Engineer: The target is an alpha-D-phosphohexomutase C-terminal domain-containing protein from Prevotellaceae, possibly just one domain of it: MALFLTGLAKKKCKVSELRATFPNYTIAKNRIDLTPDTDIDAILHNIKDIYANDSNATVNDIDGVKIDFPDSWVHLRKSNTEPIIRVYSEAATIEQADALAKKITDIVN

The starting binder is a nanobody: QVQLQESGGGLVQAGGSLRLSCAVSGITFSNADMYWYRQAPGKQRELVAIIFSNLYTMYADSAKGRFTISRDNTKNTVYLQMDNLKPEDTAVYYCNAEYRNREYWGQGTQVTVSS

Where does it sit?

Analyst: Mostly across the target's strands. These present a hydrophobic and aromatic patch, I27, W73, H75 and Y88, and the basic residues K29, R31, R77 and R86. Target loops add D63, N80, T81 and E82. Numbering is sequential along each chain, with no antibody scheme. All structures and binding effects here are computational predictions, not experimental measurements. Each variant is built on and compared with the best design so far, the template.

Engineer: Is binding better after N101Y, in the binder's CDR3, or not?

Analyst: Not. It's predicted to be worse. The asparagine hydrogen-bonds to target R31 and R86 and rests against E82. Tyrosine may be too bulky for that spot, but the variant can't be placed reliably, so its contacts are unknown.

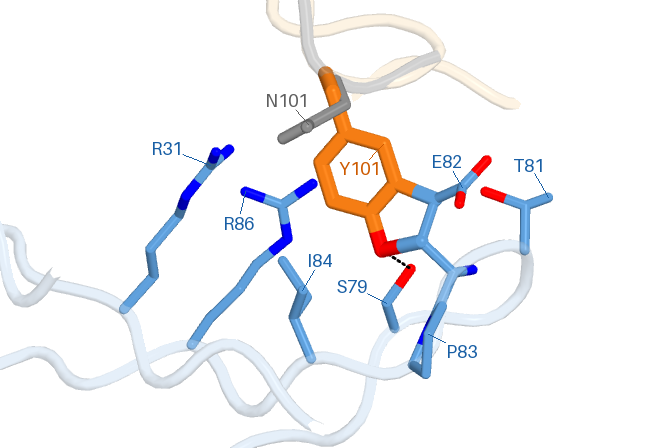
N101Y near target R31, E82 and R86, with the old side chain gray, the new one orange and target residues blue. Throughout, dashed lines are the polar contacts of just the one model drawn; some don't hold up in repeat predictions, and the text doesn't count them.

Engineer: How does combining Y59L in CDR2 with E98W and N101D in CDR3 change binding?

Analyst: It erodes predicted binding. Binder Y59 only grazes the target, but E98 forms salt bridges with target K29 and R86, and N101 supplies its hydrogen bonds nearby. Tryptophan can't replace that negative charge, a plausible cost. No dependable pose emerges, though, and the blame can't be assigned to one mutation.

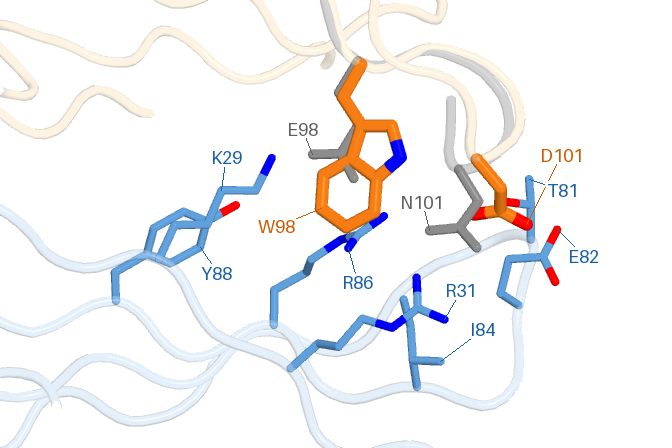
N101D and E98W laid onto the template's pose, near target K29, R31, E82 and R86.

Engineer: Does M58L, in CDR2, give stronger binding than the template?

Analyst: Yes, stronger binding is predicted, and M58L is carried forward. Leucine keeps methionine's contacts with target W73, H75 and Y88 and adds K66. Elsewhere, binder D33 gains a salt bridge to target R77, and binder Y56 reaches target I62. The branched, less flexible side chain may seat this stretch better on the aromatic patch.

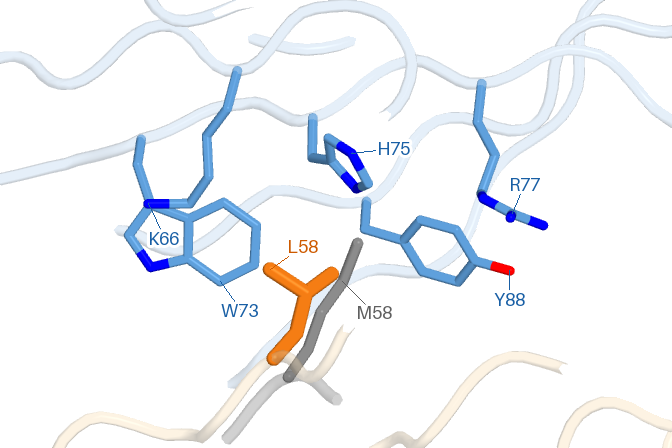
M58L among target K66, W73, H75 and Y88.

Engineer: Is binding better with N54D, also in CDR2?

Analyst: No, it's computed to be worse. The asparagine hydrogen-bonds to target D63. Aspartate gains a salt bridge with target R77 but puts a negative charge close to D63. Binder D33 also loses R77, and the recently gained contacts with target I62 and K66 disappear. In this setting, repulsion and those losses seem to outweigh the new bridge.

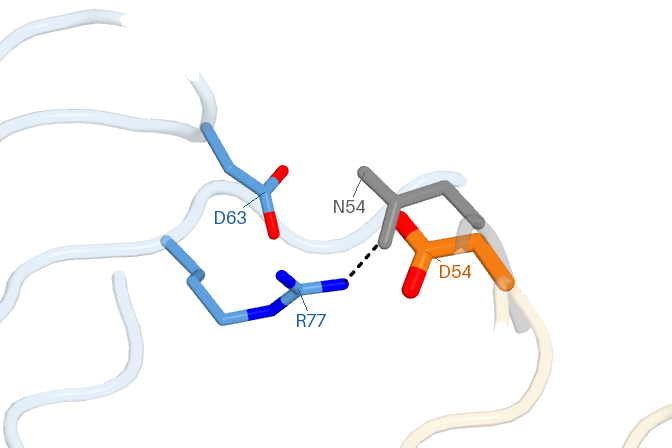
N54D beside target D63 and R77.

Engineer: Briefly, what does D33Y in the binder's CDR1 do to binding?

Analyst: It sharply erodes predicted binding. The mutation removes the aspartate's salt bridge with target R77 and puts a large neutral ring in its place. Either the lost charge or the bulk could matter, but the modelled complex is too uncertain to say which.

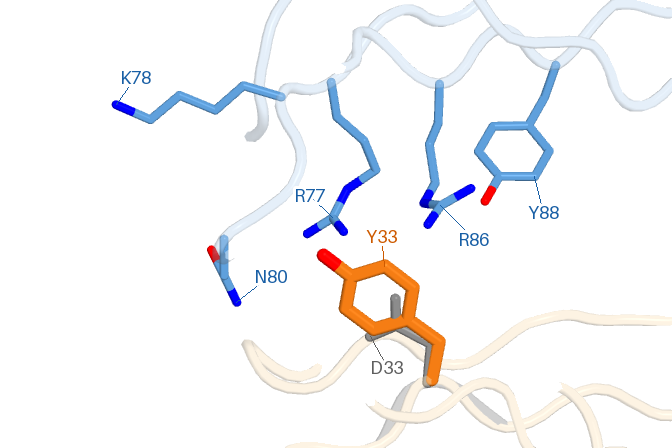
D33Y laid onto the template's pose, near target R77, N80, R86 and Y88.

Engineer: Does E103D, in CDR3, strengthen binding?

Analyst: Yes, predicted binding is stronger, so E103D joins M58L in the template. Glutamate forms a salt bridge with target K29, whereas the shorter aspartate keeps the charge but hardly reaches that lysine in this model. The contacts don't explain the gain.

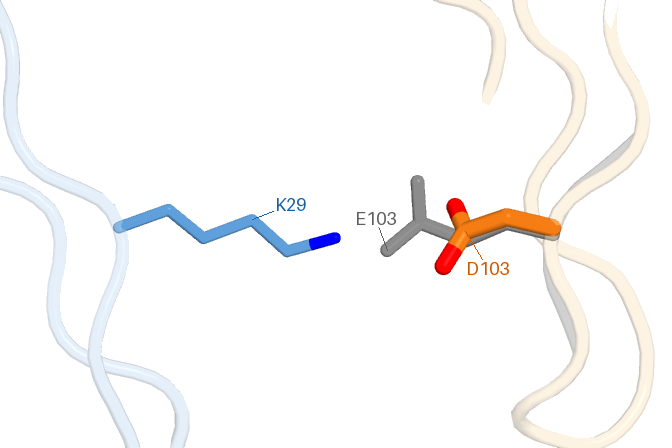
E103D beside target K29.

Engineer: Is binding better after N54D and Y56F in CDR2 plus N101L in CDR3, or not?

Analyst: Not. The prediction is worse. Binder D54 trades the hydrogen bond to target D63 for a salt bridge with R77 and a hydrogen bond to N80. Binder F56 touches target R77 instead of I62. Binder N101, which in this template only leans on target E82, becomes a leucine that also reaches I84. Against that, binder D33 loses its bridge, and packing is lost between binder Y35 and target Y88 and between binder L58 and target K66. Those losses may outweigh the gains.

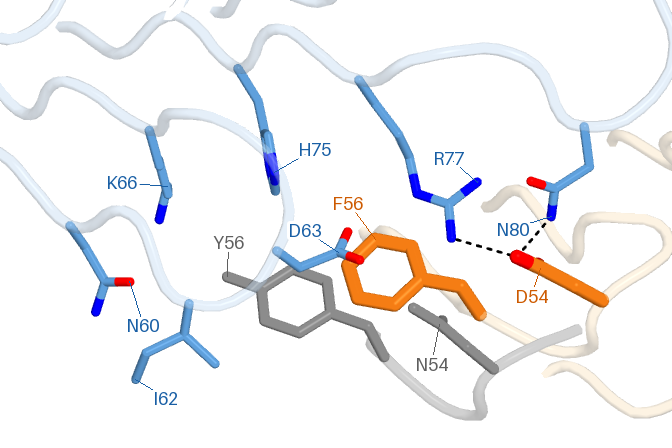
Y56F and N54D near target I62, D63, H75, R77 and N80.

Engineer: How does Y56F alone change binding?

Analyst: It lowers predicted binding. The ring still lies against target D63 and H75, but without the hydroxyl it no longer contacts I62. That suggests tyrosine's polar tip contributes to the fit on this partly polar surface.

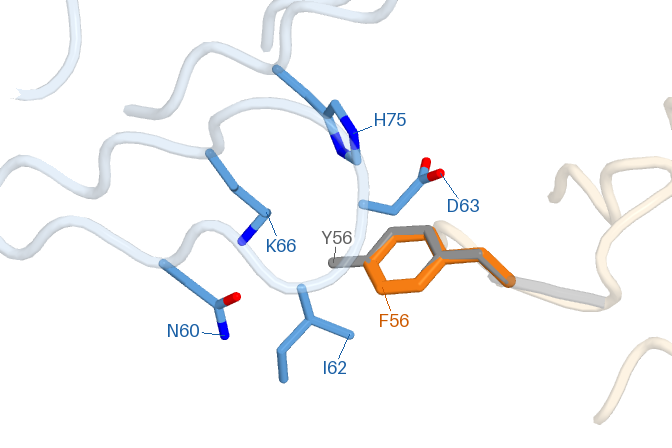
Y56F near target I62, D63 and H75.

Engineer: Does F52N, in CDR2, bind more strongly than the template?

Analyst: No, modelled binding weakens greatly. Phenylalanine lies against target R77 and Y88. Asparagine keeps the R77 contact and hydrogen-bonds to target D63, but leaves Y88. Binder N54 gains a hydrogen bond to target N80, yet these polar gains apparently can't make up for losing the ring's contact with Y88.

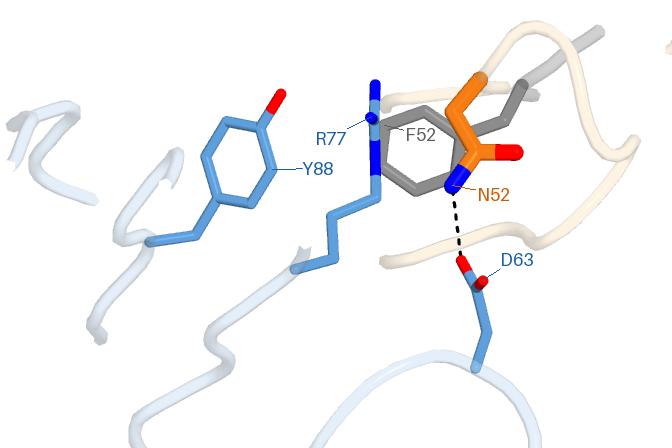
F52N among target D63, R77 and Y88.

Engineer: Is binding better with F52N, N54D and N101L together?

Analyst: Better, yes, by prediction, and all three enter the template. The binder shifts on the target. Its N52 now hydrogen-bonds to target Y88. Its D54 gives up the old bond to target D63, pairs with R77 and touches N80, while its L101 extends from target E82 to the hydrophobic I84.

Binder Y56 gains a hydrogen bond to target H75 and contact with R77, and binder N31 meets target T81. The shift costs binder D33 its bridge, Y35 its hydrogen bond to target K29, and Y56 its contact with target I62. Since F52N and N54D each hurt alone, the mutations appear to depend on one another, probably through the new pose.

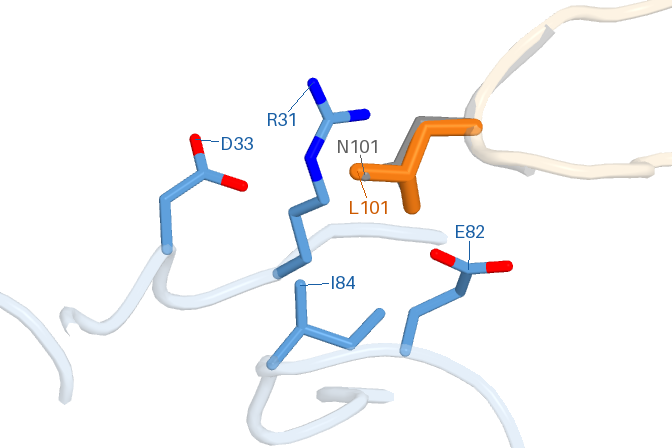
N101L near target R31, D33, E82 and I84, with the old binder laid onto the new pose.

Engineer: How does Y35W in CDR1 affect binding?

Analyst: It severely erodes predicted binding. The tyrosine nestles against target K29 and Y88 and hydrogen-bonds to Y88. Tryptophan is larger and lacks the hydroxyl, so it may not fit, although there's no trustworthy pose to confirm that.

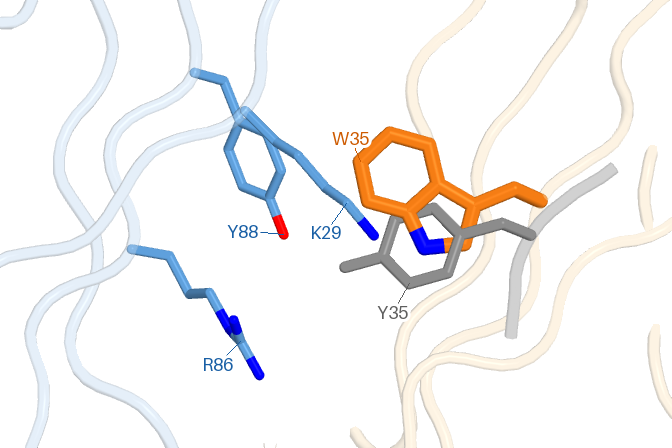
Y35W near target K29, R86 and Y88.

Engineer: Does Y35K give stronger binding?

Analyst: No, binding is expected to be far weaker, and the placement is again unresolved. Lysine gives up the ring and would bring positive charge near target K29 and R86. Both replacements suggest that this spot favors tyrosine's particular shape and hydroxyl.

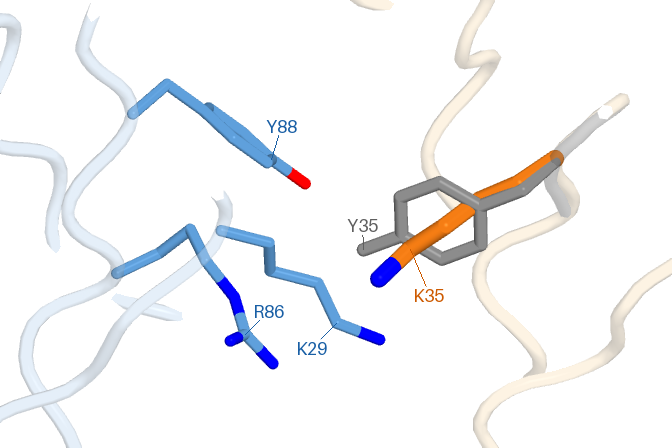
Y35K laid onto the template's pose, near target K29, R86 and Y88.

Engineer: Back in CDR2, is binding better after Y56N?

Analyst: No, it's predicted to be much worse. Here the tyrosine spans target H75, R77 and Y88 and hydrogen-bonds to H75. Asparagine retains only R77 of these and bonds to target D63 instead. Binder L58 also loses target I27, though binder A60 picks it up, and binder D61 approaches the like-charged target E90. A small amide probably can't cover the surface that the ring does.

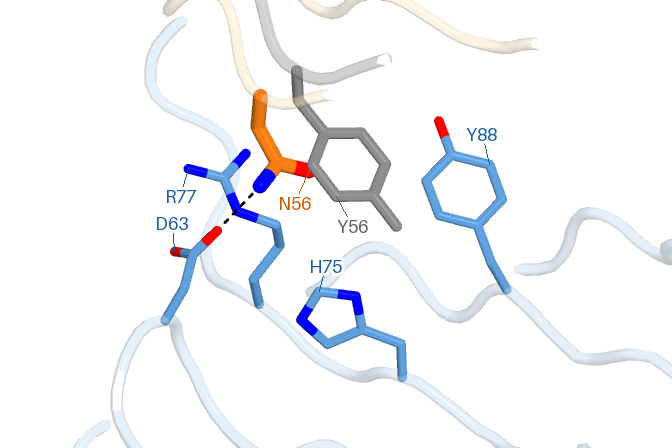
Y56N among target D63, H75, R77 and Y88.

Engineer: What does D54Q, in the same loop, do to binding?

Analyst: It cuts computed binding sharply. Aspartate pairs with target R77 and sits against N80. Glutamine is longer and neutral, and the variant has no reliable placement. With binder D33 no longer engaging R77, this pose may depend on the charge at 54.

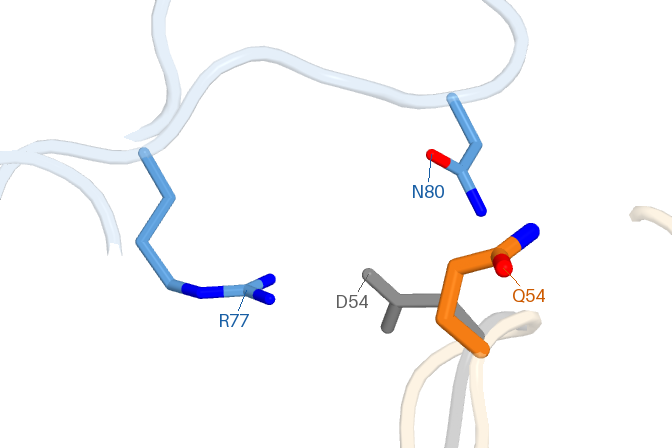
D54Q laid onto the template's pose, beside target R77 and N80.

Engineer: Does restoring the phenylalanine with N52F strengthen binding?

Analyst: No, predicted binding weakens greatly. The ring regains target R77 and Y88, replacing asparagine's hydrogen bond to Y88, and some earlier contacts return, including binder Y35's bond to target K29. But binder Y56 loses its bond to target H75 and its contact with Y88, and binder N31 leaves target T81. So N52 matters in this template, though it hurt in the earlier one. The preferred residue seems to depend on the surrounding mutations.

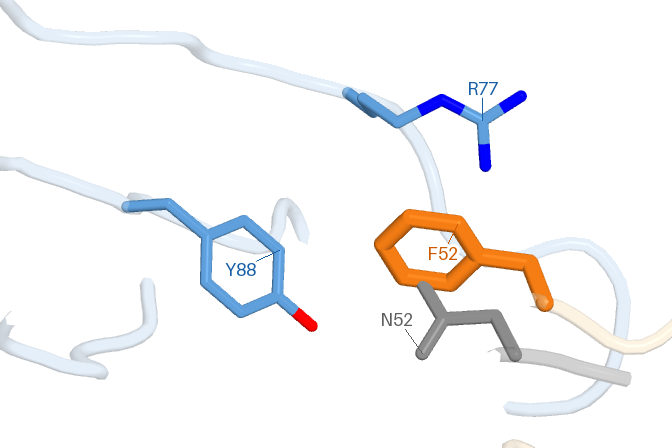
N52F beside target R77 and Y88.

Engineer: Is binding better after N31D in the binder's CDR1, or not?

Analyst: Not better; it's predicted to be about the same, so the template keeps N31. Aspartate stays against target T81 and adds a backbone hydrogen bond to it. Binder E98 gains a salt bridge with target R31, while binder D61 comes near the negative target E90. These effects may roughly cancel.

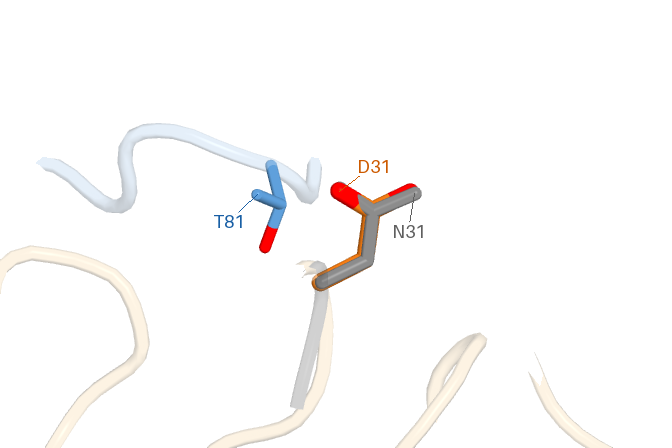
N31D beside target T81.

Engineer: How do N31G, Y56G and L101N, one in each CDR, change binding?

Analyst: They erode predicted binding heavily, and the pose shifts. Binder G31 scarcely reaches target T81, and G56 loses the ring's hold on target H75, R77 and Y88. Binder N101 leaves target I84 for hydrogen bonds to R31 and E82. Even a new bridge from binder D33 to target R86 doesn't compensate. Losing Y56 is a likely contributor, given the single mutations there, but it isn't isolated here.

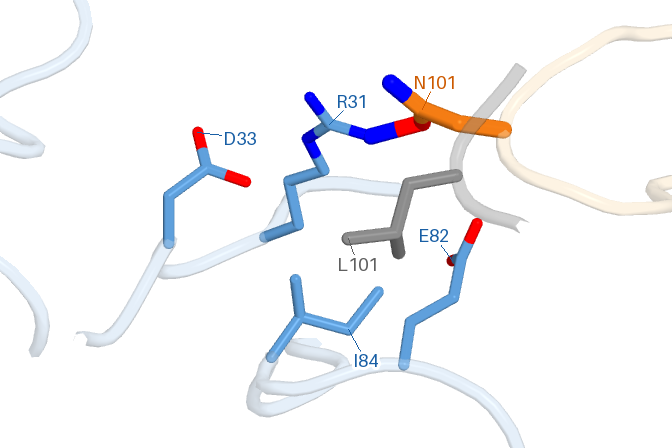
L101N near target R31, D33, E82 and I84.

Engineer: Do D54E, Y56G and L58W, all in CDR2, give stronger binding?

Analyst: No, far weaker binding is predicted, with no credible pose. Glutamate lengthens the acid that pairs with target R77, glycine removes the tyrosine ring, and tryptophan may crowd the space where leucine meets target I27, W73 and Y88. Any of these could contribute.

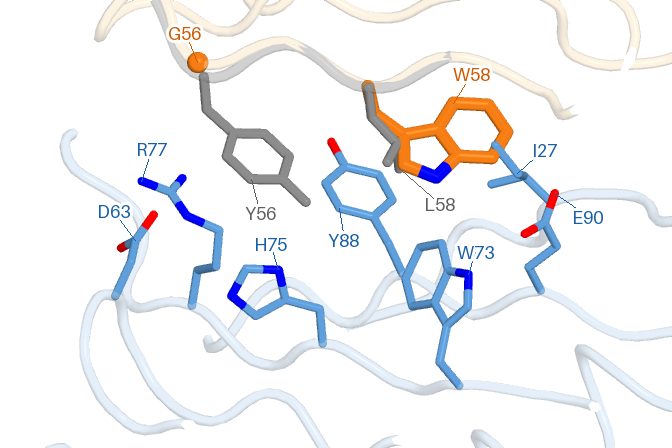
L58W and Y56G laid onto the template's pose, near target I27, W73, H75, R77 and Y88.

Engineer: Which design comes out best overall?

Analyst: The one carrying F52N, N54D, M58L, N101L and E103D. It's predicted to bind far better than the start, and its interface is modelled with confidence: QVQLQESGGGLVQAGGSLRLSCAVSGITFSNADMYWYRQAPGKQRELVAIINSDLYTLYADSAKGRFTISRDNTKNTVYLQMDNLKPEDTAVYYCNAEYRLRDYWGQGTQVTVSS

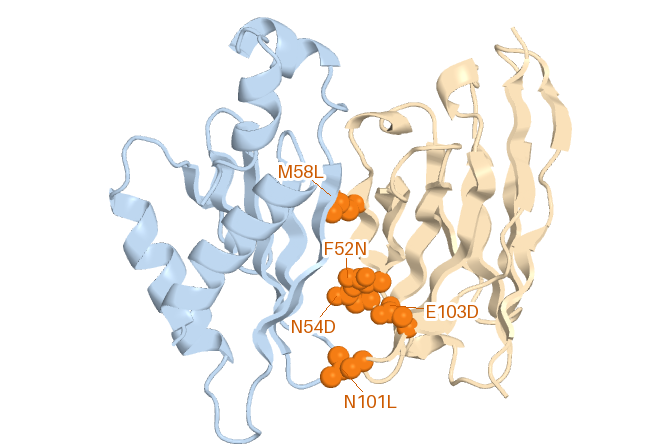
The whole final complex, with the target pale blue, the binder pale orange and side chains that differ from the start as orange spheres.

Engineer: So what does this target want from a binder?

Analyst: The predictions favor close packing and hydrogen bonding around target Y88. Binder Y35 and N52 hydrogen-bond to it, while I50, Y56 and L58 lie against it and framework L47 covers target I27. Tyrosine is preferred at binder 35 and 56, and leucine at 58.

They also favor acids facing the target's basic residues: binder D54 with target R77, E98 with K29 and R86, and the short D103, which does bridge to K29 in the final model. Binder N52, D54 and L101 are best treated as a set, with the leucine against target E82 and I84, although its own contribution is never isolated. Binder position 31 accepts asparagine or aspartate.

The predictions argue against replacing either tyrosine, putting large aromatics at binder 33 or 101, or placing an acid close to target D63. Once the set is in place, they also disfavor neutralizing 54 or restoring phenylalanine at 52.